A minibinder for sirohydrochlorin cobaltochelatase

A methionine on a helix of the target, sirohydrochlorin cobaltochelatase, lay at the center of this site, with four side chains of the starting 69-residue minibinder gathered around it.

Target sequence: MSDVIVLAMHGAPPTDFPPQEIGELFMLHMRLEHVAGPERAALEGRFAALDARVRAWPRTPQNDPFNAGSLDLAAHLERLTGLPVIVGFNEFCAPSLDEALDRAAATSADRVVVVTPMVTRGGEHSEIDIPAAIRRAGERHPQTAFVYAWPYGIGAVAHFLAGQVRLATTASLSTKTLE

Starting binder: SWEFLRGAEKLNEFGNGDGLYVALWRRDGRPIYVLHDDEDAFAISLERAVMLARIFGFADKIPELERAQ

Modelled complex:
């Protein structure tokens, strides 16, 4: 039995992308949720082109620290599990969730396990976007098992956070962590 | 469409300098965050309003957006 992990992240826009065009991306997205009929196809085309440019925009730790943090989390997860980890992004960054799931299936893994850093319930990303991407991937790859390892046991999450509180309240951190 | 803002009071508006705006409205004591241009307006979440404030260069207005909650 071979397993591959997909780490599903929300994504962030790069800080050096033209800000007017990021604004246009948001307006096109909102219009598409409210438009029916013949003009929709033109809006879809404009949105898809701009979305692709944003996702393909080169990322550095400076212009997208969220992307850098996502890759760092993936590297740690790979070391802890001994399993390959592929990161996928819901918005703004490549690869998309759909593309990441396709890449995972293409490894000939028996099972693709999807995780997210969203630790609480109720968010659109974890409740709607990720399950929808998994459903689409299952339709494209009927021989691959997809497992969404979410939601997490809230007691386990609370234990982790309580440990972080204890570390942060240790007296020796006051001057070095404020910088 | 602007129809969803009927009966609401506009409290403030911040432009990106290129015809796009994030606006703060209120109706029945509740905030409405709006992304708009000259033609259309849409309700957006506080999270999106905060993201746009950073991107458009008015991050100093984020406390006002959050206090309206």
């Amino acid at each position: 039995m071979s397993d591959v992990i997909v780490l599903a992240m929300h994504g962030a826009p790069p800080t050096d992308f033209p800000p007017q065009e990021i604004g246009e991306l948001f307006m096109l997205h909102m219009r598409l949720e409210h438009v029916a009929g013949p003009e929709r196809a033109a809006l879809e085309g404009r949105f898809a082109a701009l979305d692709a440019r944003v996702r393909a925009w080169p990322r550095t730790p400076q212009n997208d620290p969220f992307n850098a943090g996502s890759l760092d989390l993936a590297a740690h997860l790979e070391r802890l599990t001994g399993l390959p980890v592929i990161v996928g992004f819901n918005e703004f960054c490549a690869p998309s969730l759909d593309e990441a799931l396709d890449r995972a299936a293409a490894t000939s893994a028996d099972r693709v396990v999807v995780v997210t850093p969203m630790v609480t319930r109720g968010g659109e990303h974890s409740e709607i976007d990720i399950p929808a991407a998994i459903r689409r991937a299952g339709e494209r790859h009927p021989q691959t098992a997809f497992v969404y390892a979410w939601p997490y046991g809230i007691g386990a999450v609370a234990h982790f956070l309580a440990g972080q509180v204890r570390l942060a309240t240790t007296a020796s951190l006051s001057t070095k962590t404020l910088e | 469409s602007w129809e969803f803002l009927r009966g609401a009071e506009k409290l403030n508006e911040f432009g990106n300098g290129d015809g796009l705006y994030v606006a703060l409205w209120r109706r029945d004591g509740r905030p409405i965050y709006v992304l708009h241009d000259d033609e259309d307006a849409f309700a957006i979440s506080l999270e999106r309003a905060v993201m746009l404030a950073r991107i458009f260069g008015f991050a100093d207005k984020i406390p006002e957006l959050e206090r309206a909650q």

That methionine, M27, formed a nonpolar patch with target F26 and M30, bordered by charged R31 and E91. All structures and outcomes here were computed predictions, not laboratory measurements. Each variant was compared with its parent, the best binder so far, and mutated positions always belong to the binder.

(1) The mutations were F to D at position 42 and R to G at 48. Strand residue F42 had contacted target M27, M30, R31 and H34, while helical R48 lay against F26 and paired with E91. Our model estimated that the mutations greatly diminished binding. No reliable pose emerged, plausibly because two large contact side chains were gone.

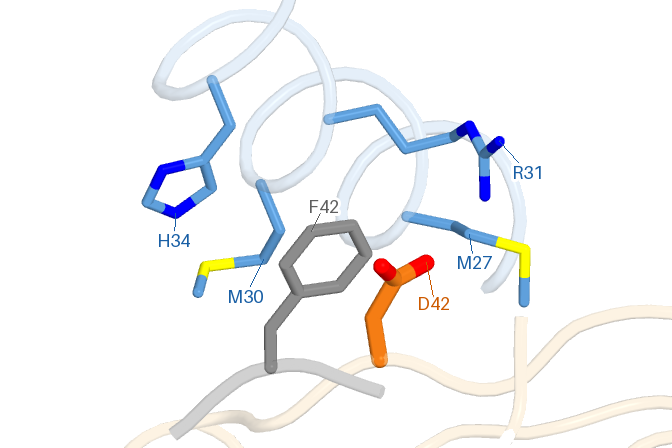
F to D at position 42 beside target M27, M30, R31 and H34, with the old side chain gray, the new orange and target residues blue. The close-ups each come from a single predicted structure, whose polar contacts are dashed; a bond that most other predictions lack is treated as absent in the text.

(2) This variant combined H to R at position 36, R to T at 48 and M to E at 51. Strand residue H36 had grazed target M27, R48 had engaged F26 and E91, and helical M51 had touched P13, F26 and F92. Predicted affinity stood far below the parent's. T48 and E51 kept only target F26, suggesting that the lost salt bridge and nonpolar packing mattered.

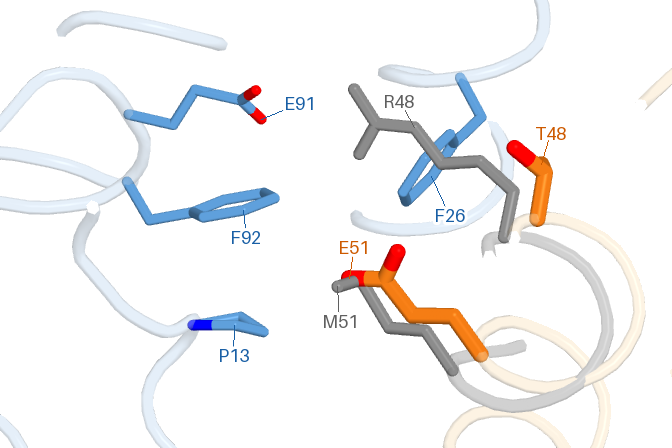
M to E at position 51 and R to T at 48, with target P13, F26, E91 and F92.

(3) D to W at position 37 accompanied F to E at 42. Loop residue D37 had touched target M27 and paired with R31, both also contacted by F42. The computed verdict was a severely impaired binder. It could not be placed reliably, perhaps because a salt bridge vanished and a carboxylate replaced a ring beside two methionines.

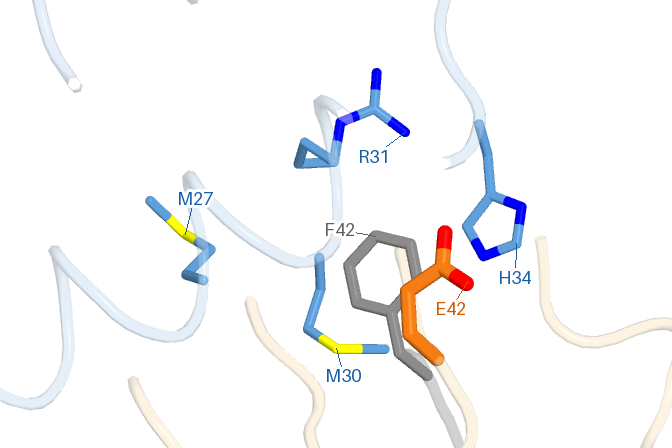
F to E at position 42, with target M27, M30, R31 and H34.

(4) Next came H to F at position 36, I to R at 44 and L to F at 52. H36 had brushed target M27, loop residue I44 had met M30, and helical L52 had met F26. Relative to the parent, modelled affinity decreased sharply. The pose was uncertain, though added charge or bulk may have disturbed the nonpolar packing.

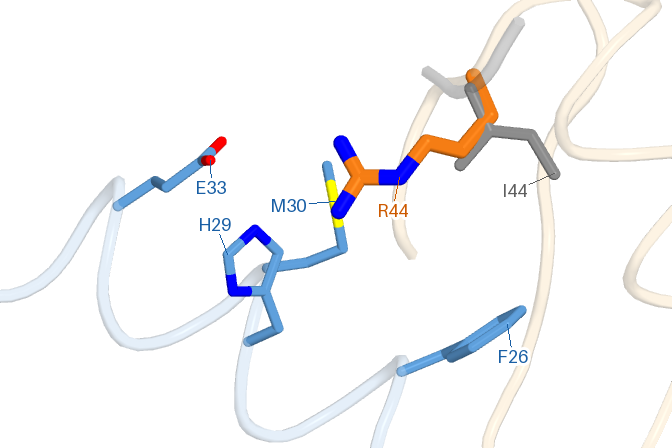
I to R at position 44, overlaid on the parent's pose, with target F26, H29, M30 and E33.

(5) The mutations were W to R at position 2, H to R at 36 and V to I at 50. Loop residue W2 and helical V50 had lacked steady target contacts, and H36 had grazed target M27. Our model estimated that binding was essentially unchanged. The replacements made no new contacts, which likely explained the tolerance.

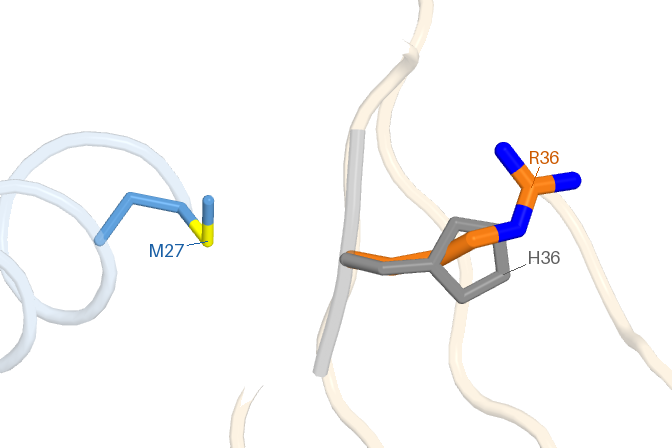
H to R at position 36, with target M27.

(6) H to R at position 36, at the fringe of target M27, was paired with A to L at 53, a helical position without steady target contact. Predicted affinity stood about level with the parent's. R36 and L53 apparently stayed peripheral, and the starting design remained the parent.

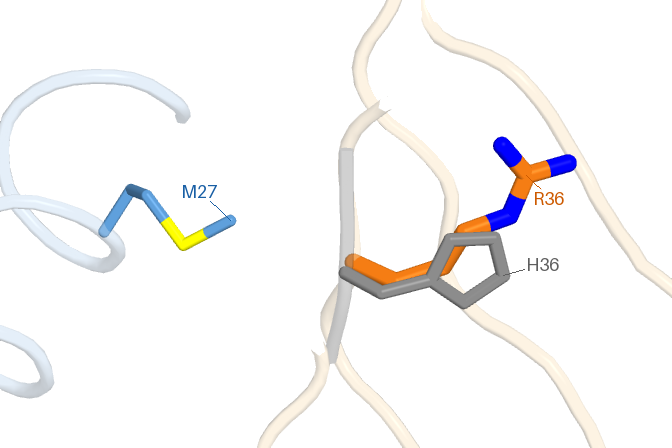
H to R at position 36, beside target M27.

(7) N to L at position 16 joined H to R at 36. The old strand residues had lightly touched target Q20 and M27, respectively. The computed verdict was an improved binder, and both mutations were carried forward. L16 made a backbone hydrogen bond to target Q20, binder F56 gained target P19 and Q20, and binder I55 lost target I22. Since R36 had appeared in two neutral variants, L16 was the likelier contributor, perhaps through a small shift in the fit.

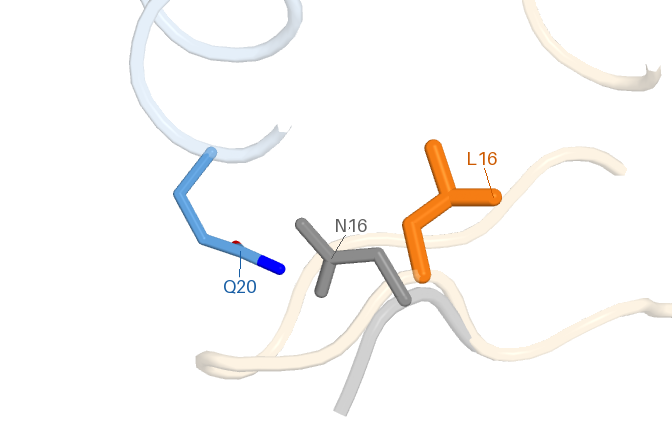
N to L at position 16, with target Q20.

(8) This variant carried S to K at position 45 and F to H at 56. Loop residue S45 had lacked a steady partner, while helical F56 rested against target P19, Q20 and G23. Modelled affinity increased over the parent's, and both mutations were kept. K45 formed a salt bridge with target E124, and H56 touched target P19 and hydrogen-bonded to its backbone, which a phenylalanine ring cannot do. Either gain may have outweighed the accompanying loss of binder L16's hydrogen bond.

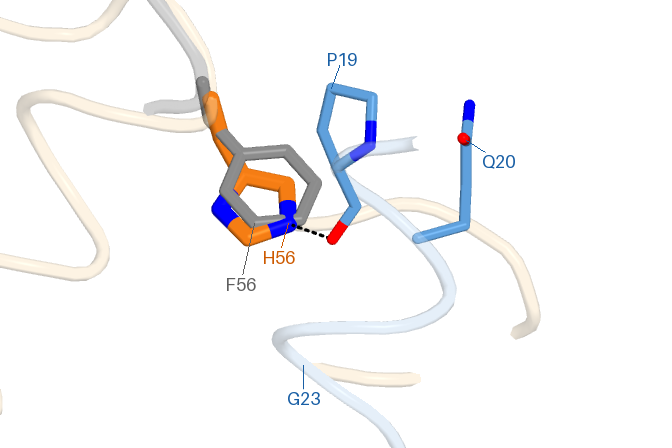
F to H at position 56, with target P19, Q20 and G23.

(9) The mutations were L to S at position 16, L to I at 20 and R to M at 48. L16 had skimmed target Q20 and G23, strand residue L20 had contacted G23 and M27, and R48 had engaged F26 and E91. Our model estimated that binding was greatly diminished. I20 preserved its contacts, but S16 and M48 had no steady ones, making the loss of arginine's packing and charge a likely cause.

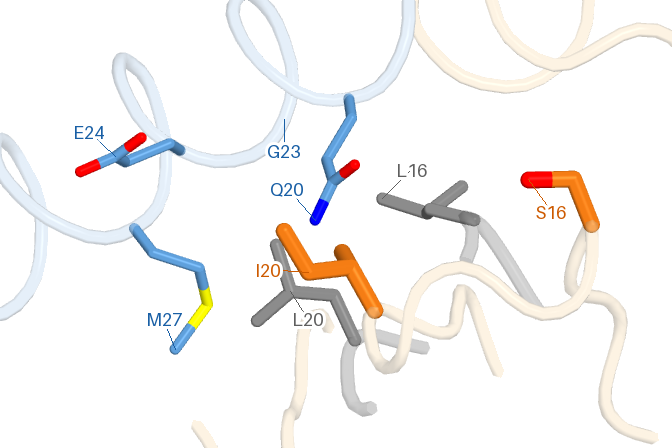
L to I at position 20 and L to S at 16, with target Q20, G23, E24 and M27.

(10) I to T at position 44 came with M to A at 51 and H to Y at 56. On the target, I44 had touched M30, M51 had reached P13, F26 and F92, and H56 had bonded to P19. Predicted affinity stood far below the parent's. No dependable pose remained; the smaller side chains may have left gaps, or tyrosine may have fitted poorly.

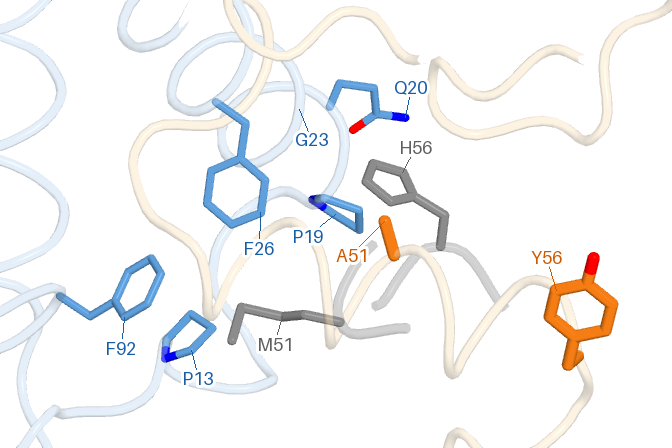
H to Y at position 56 and M to A at 51, overlaid on the parent's pose, near target P13, P19, F26 and F92.

(11) This variant combined D to F at position 37, K to F at 45 and R to N at 48. The old residues had formed salt bridges with target R31, E124 and E91, respectively. The computed verdict was a badly impaired binder. Its placement was unresolved, plausibly because three charge pairs disappeared together.

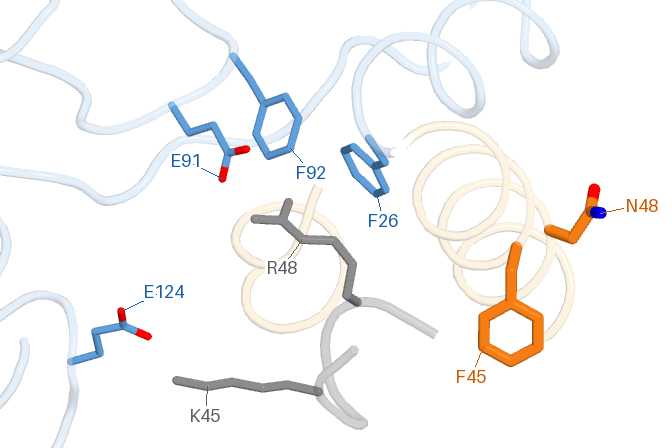
R to N at position 48 and K to F at 45, overlaid on the parent's pose, with target F26, E91, F92 and E124.

(12) Next came N to D at position 12, D to E at 18 and L to R at 20. Strand residue N12 had lacked steady contact, loop residue D18 had grazed target Q20, and L20 had met target G23 and M27. Against the parent, modelled affinity increased, and all three mutations were kept. D12 still lacked a partner, E18 settled against target Q20, and R20 lay along target E24 and M27. Longer side chains may have improved reach, with arginine's charge suiting the acidic neighbor.

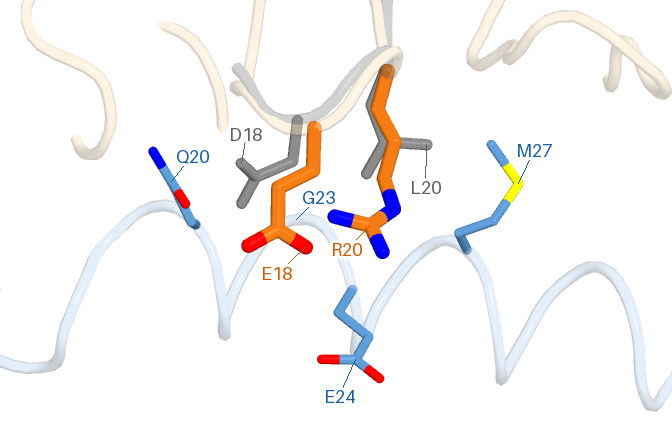
L to R at position 20 and D to E at 18, with target Q20, G23, E24 and M27.

(13) R to L at position 20 accompanied D to T at 40. R20 had contacted target E24 and M27, and loop residue D40 had paired with target R31. Our model estimated that the mutations diminished binding. L20 traded target E24 for G23, and T40 merely brushed target M27. Losing either the E24 contact or the salt bridge could have been responsible.

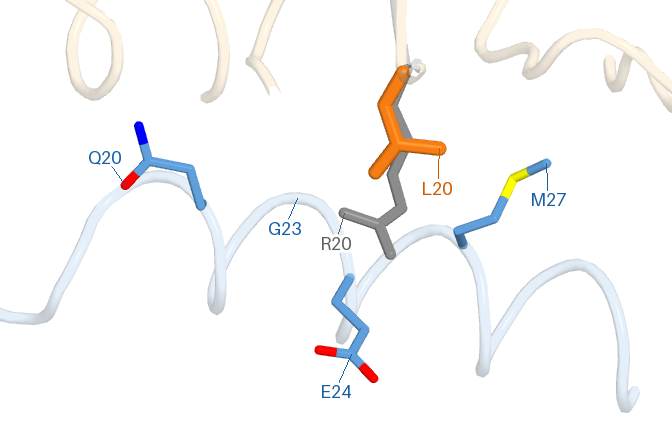
R to L at position 20, with target Q20, G23, E24 and M27.

(14) The mutations were E to D at position 18, R to F at 20 and L to V at 52. On the target, E18 had touched Q20, R20 had touched E24 and M27, and L52 had touched F26. Predicted affinity stood far below the parent's. Every replacement kept the same partners, so the contacts did not explain the drop.

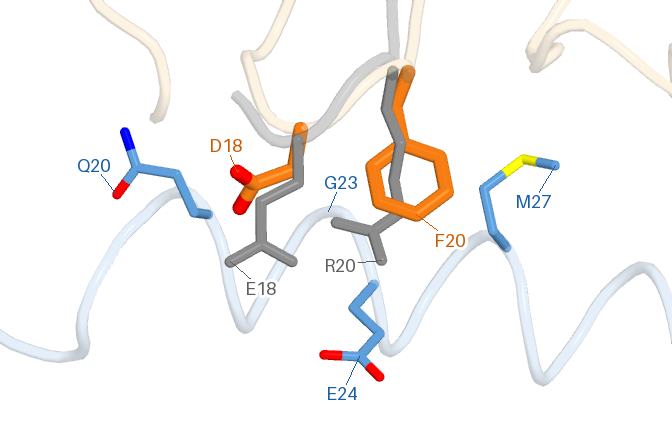
R to F at position 20 and E to D at 18, with target Q20, G23, E24 and M27.

(15) F to D at position 42 joined I to T at 44. Both old residues had rested on target M30, with F42 also reaching M27, R31 and H34. The computed verdict was a severely impaired binder. No trustworthy pose emerged, probably because small polar side chains covered the methionines poorly.

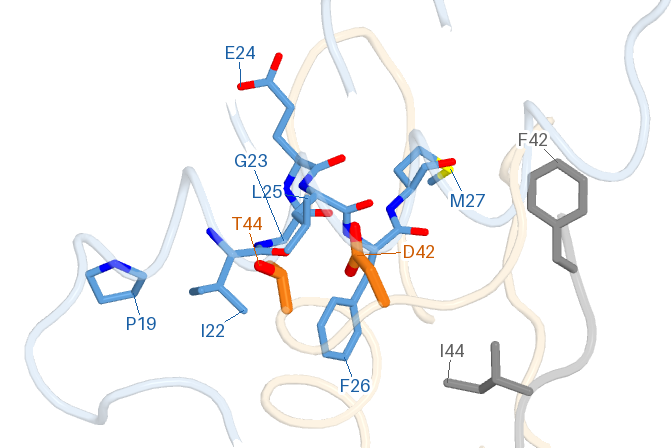
F to D at position 42 and I to T at 44, overlaid on the parent's pose, with target residues including G23, F26 and M27.

The best design was variant 12, predicted to bind far better than the start. It carried D12, L16, E18, R20, R36, K45 and H56.

Final binder: SWEFLRGAEKLDEFGLGEGRYVALWRRDGRPIYVLRDDEDAFAIKLERAVMLARIHGFADKIPELERAQ

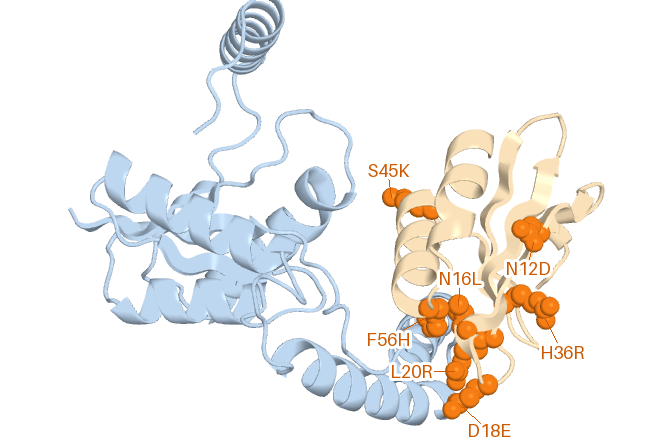
The final complex, with the target pale blue, the binder pale orange and side chains differing from the start as orange spheres.

The predictions favored a nonpolar center: binder L35, F42, I44, M51 and L52 over target F26, M27 and M30, with binder I55 beside target P19. Around it they favored complementary charges, with binder D37, E39 and D40 facing target R31, K45 facing target E124, and R48 facing target E91. The best design also placed long polar side chains at 18 and 20, against target Q20 and E24, and a hydrogen-bond donor at 56, by the backbone of target P19.

They disfavored acids at 42, polar residues at 44, a small or charged residue at 51, and replacing R48. Because mutations always came in groups, these preferences were inferences. Overall, the predicted gains came from adjusting the rim while leaving the nonpolar center and its salt bridges intact.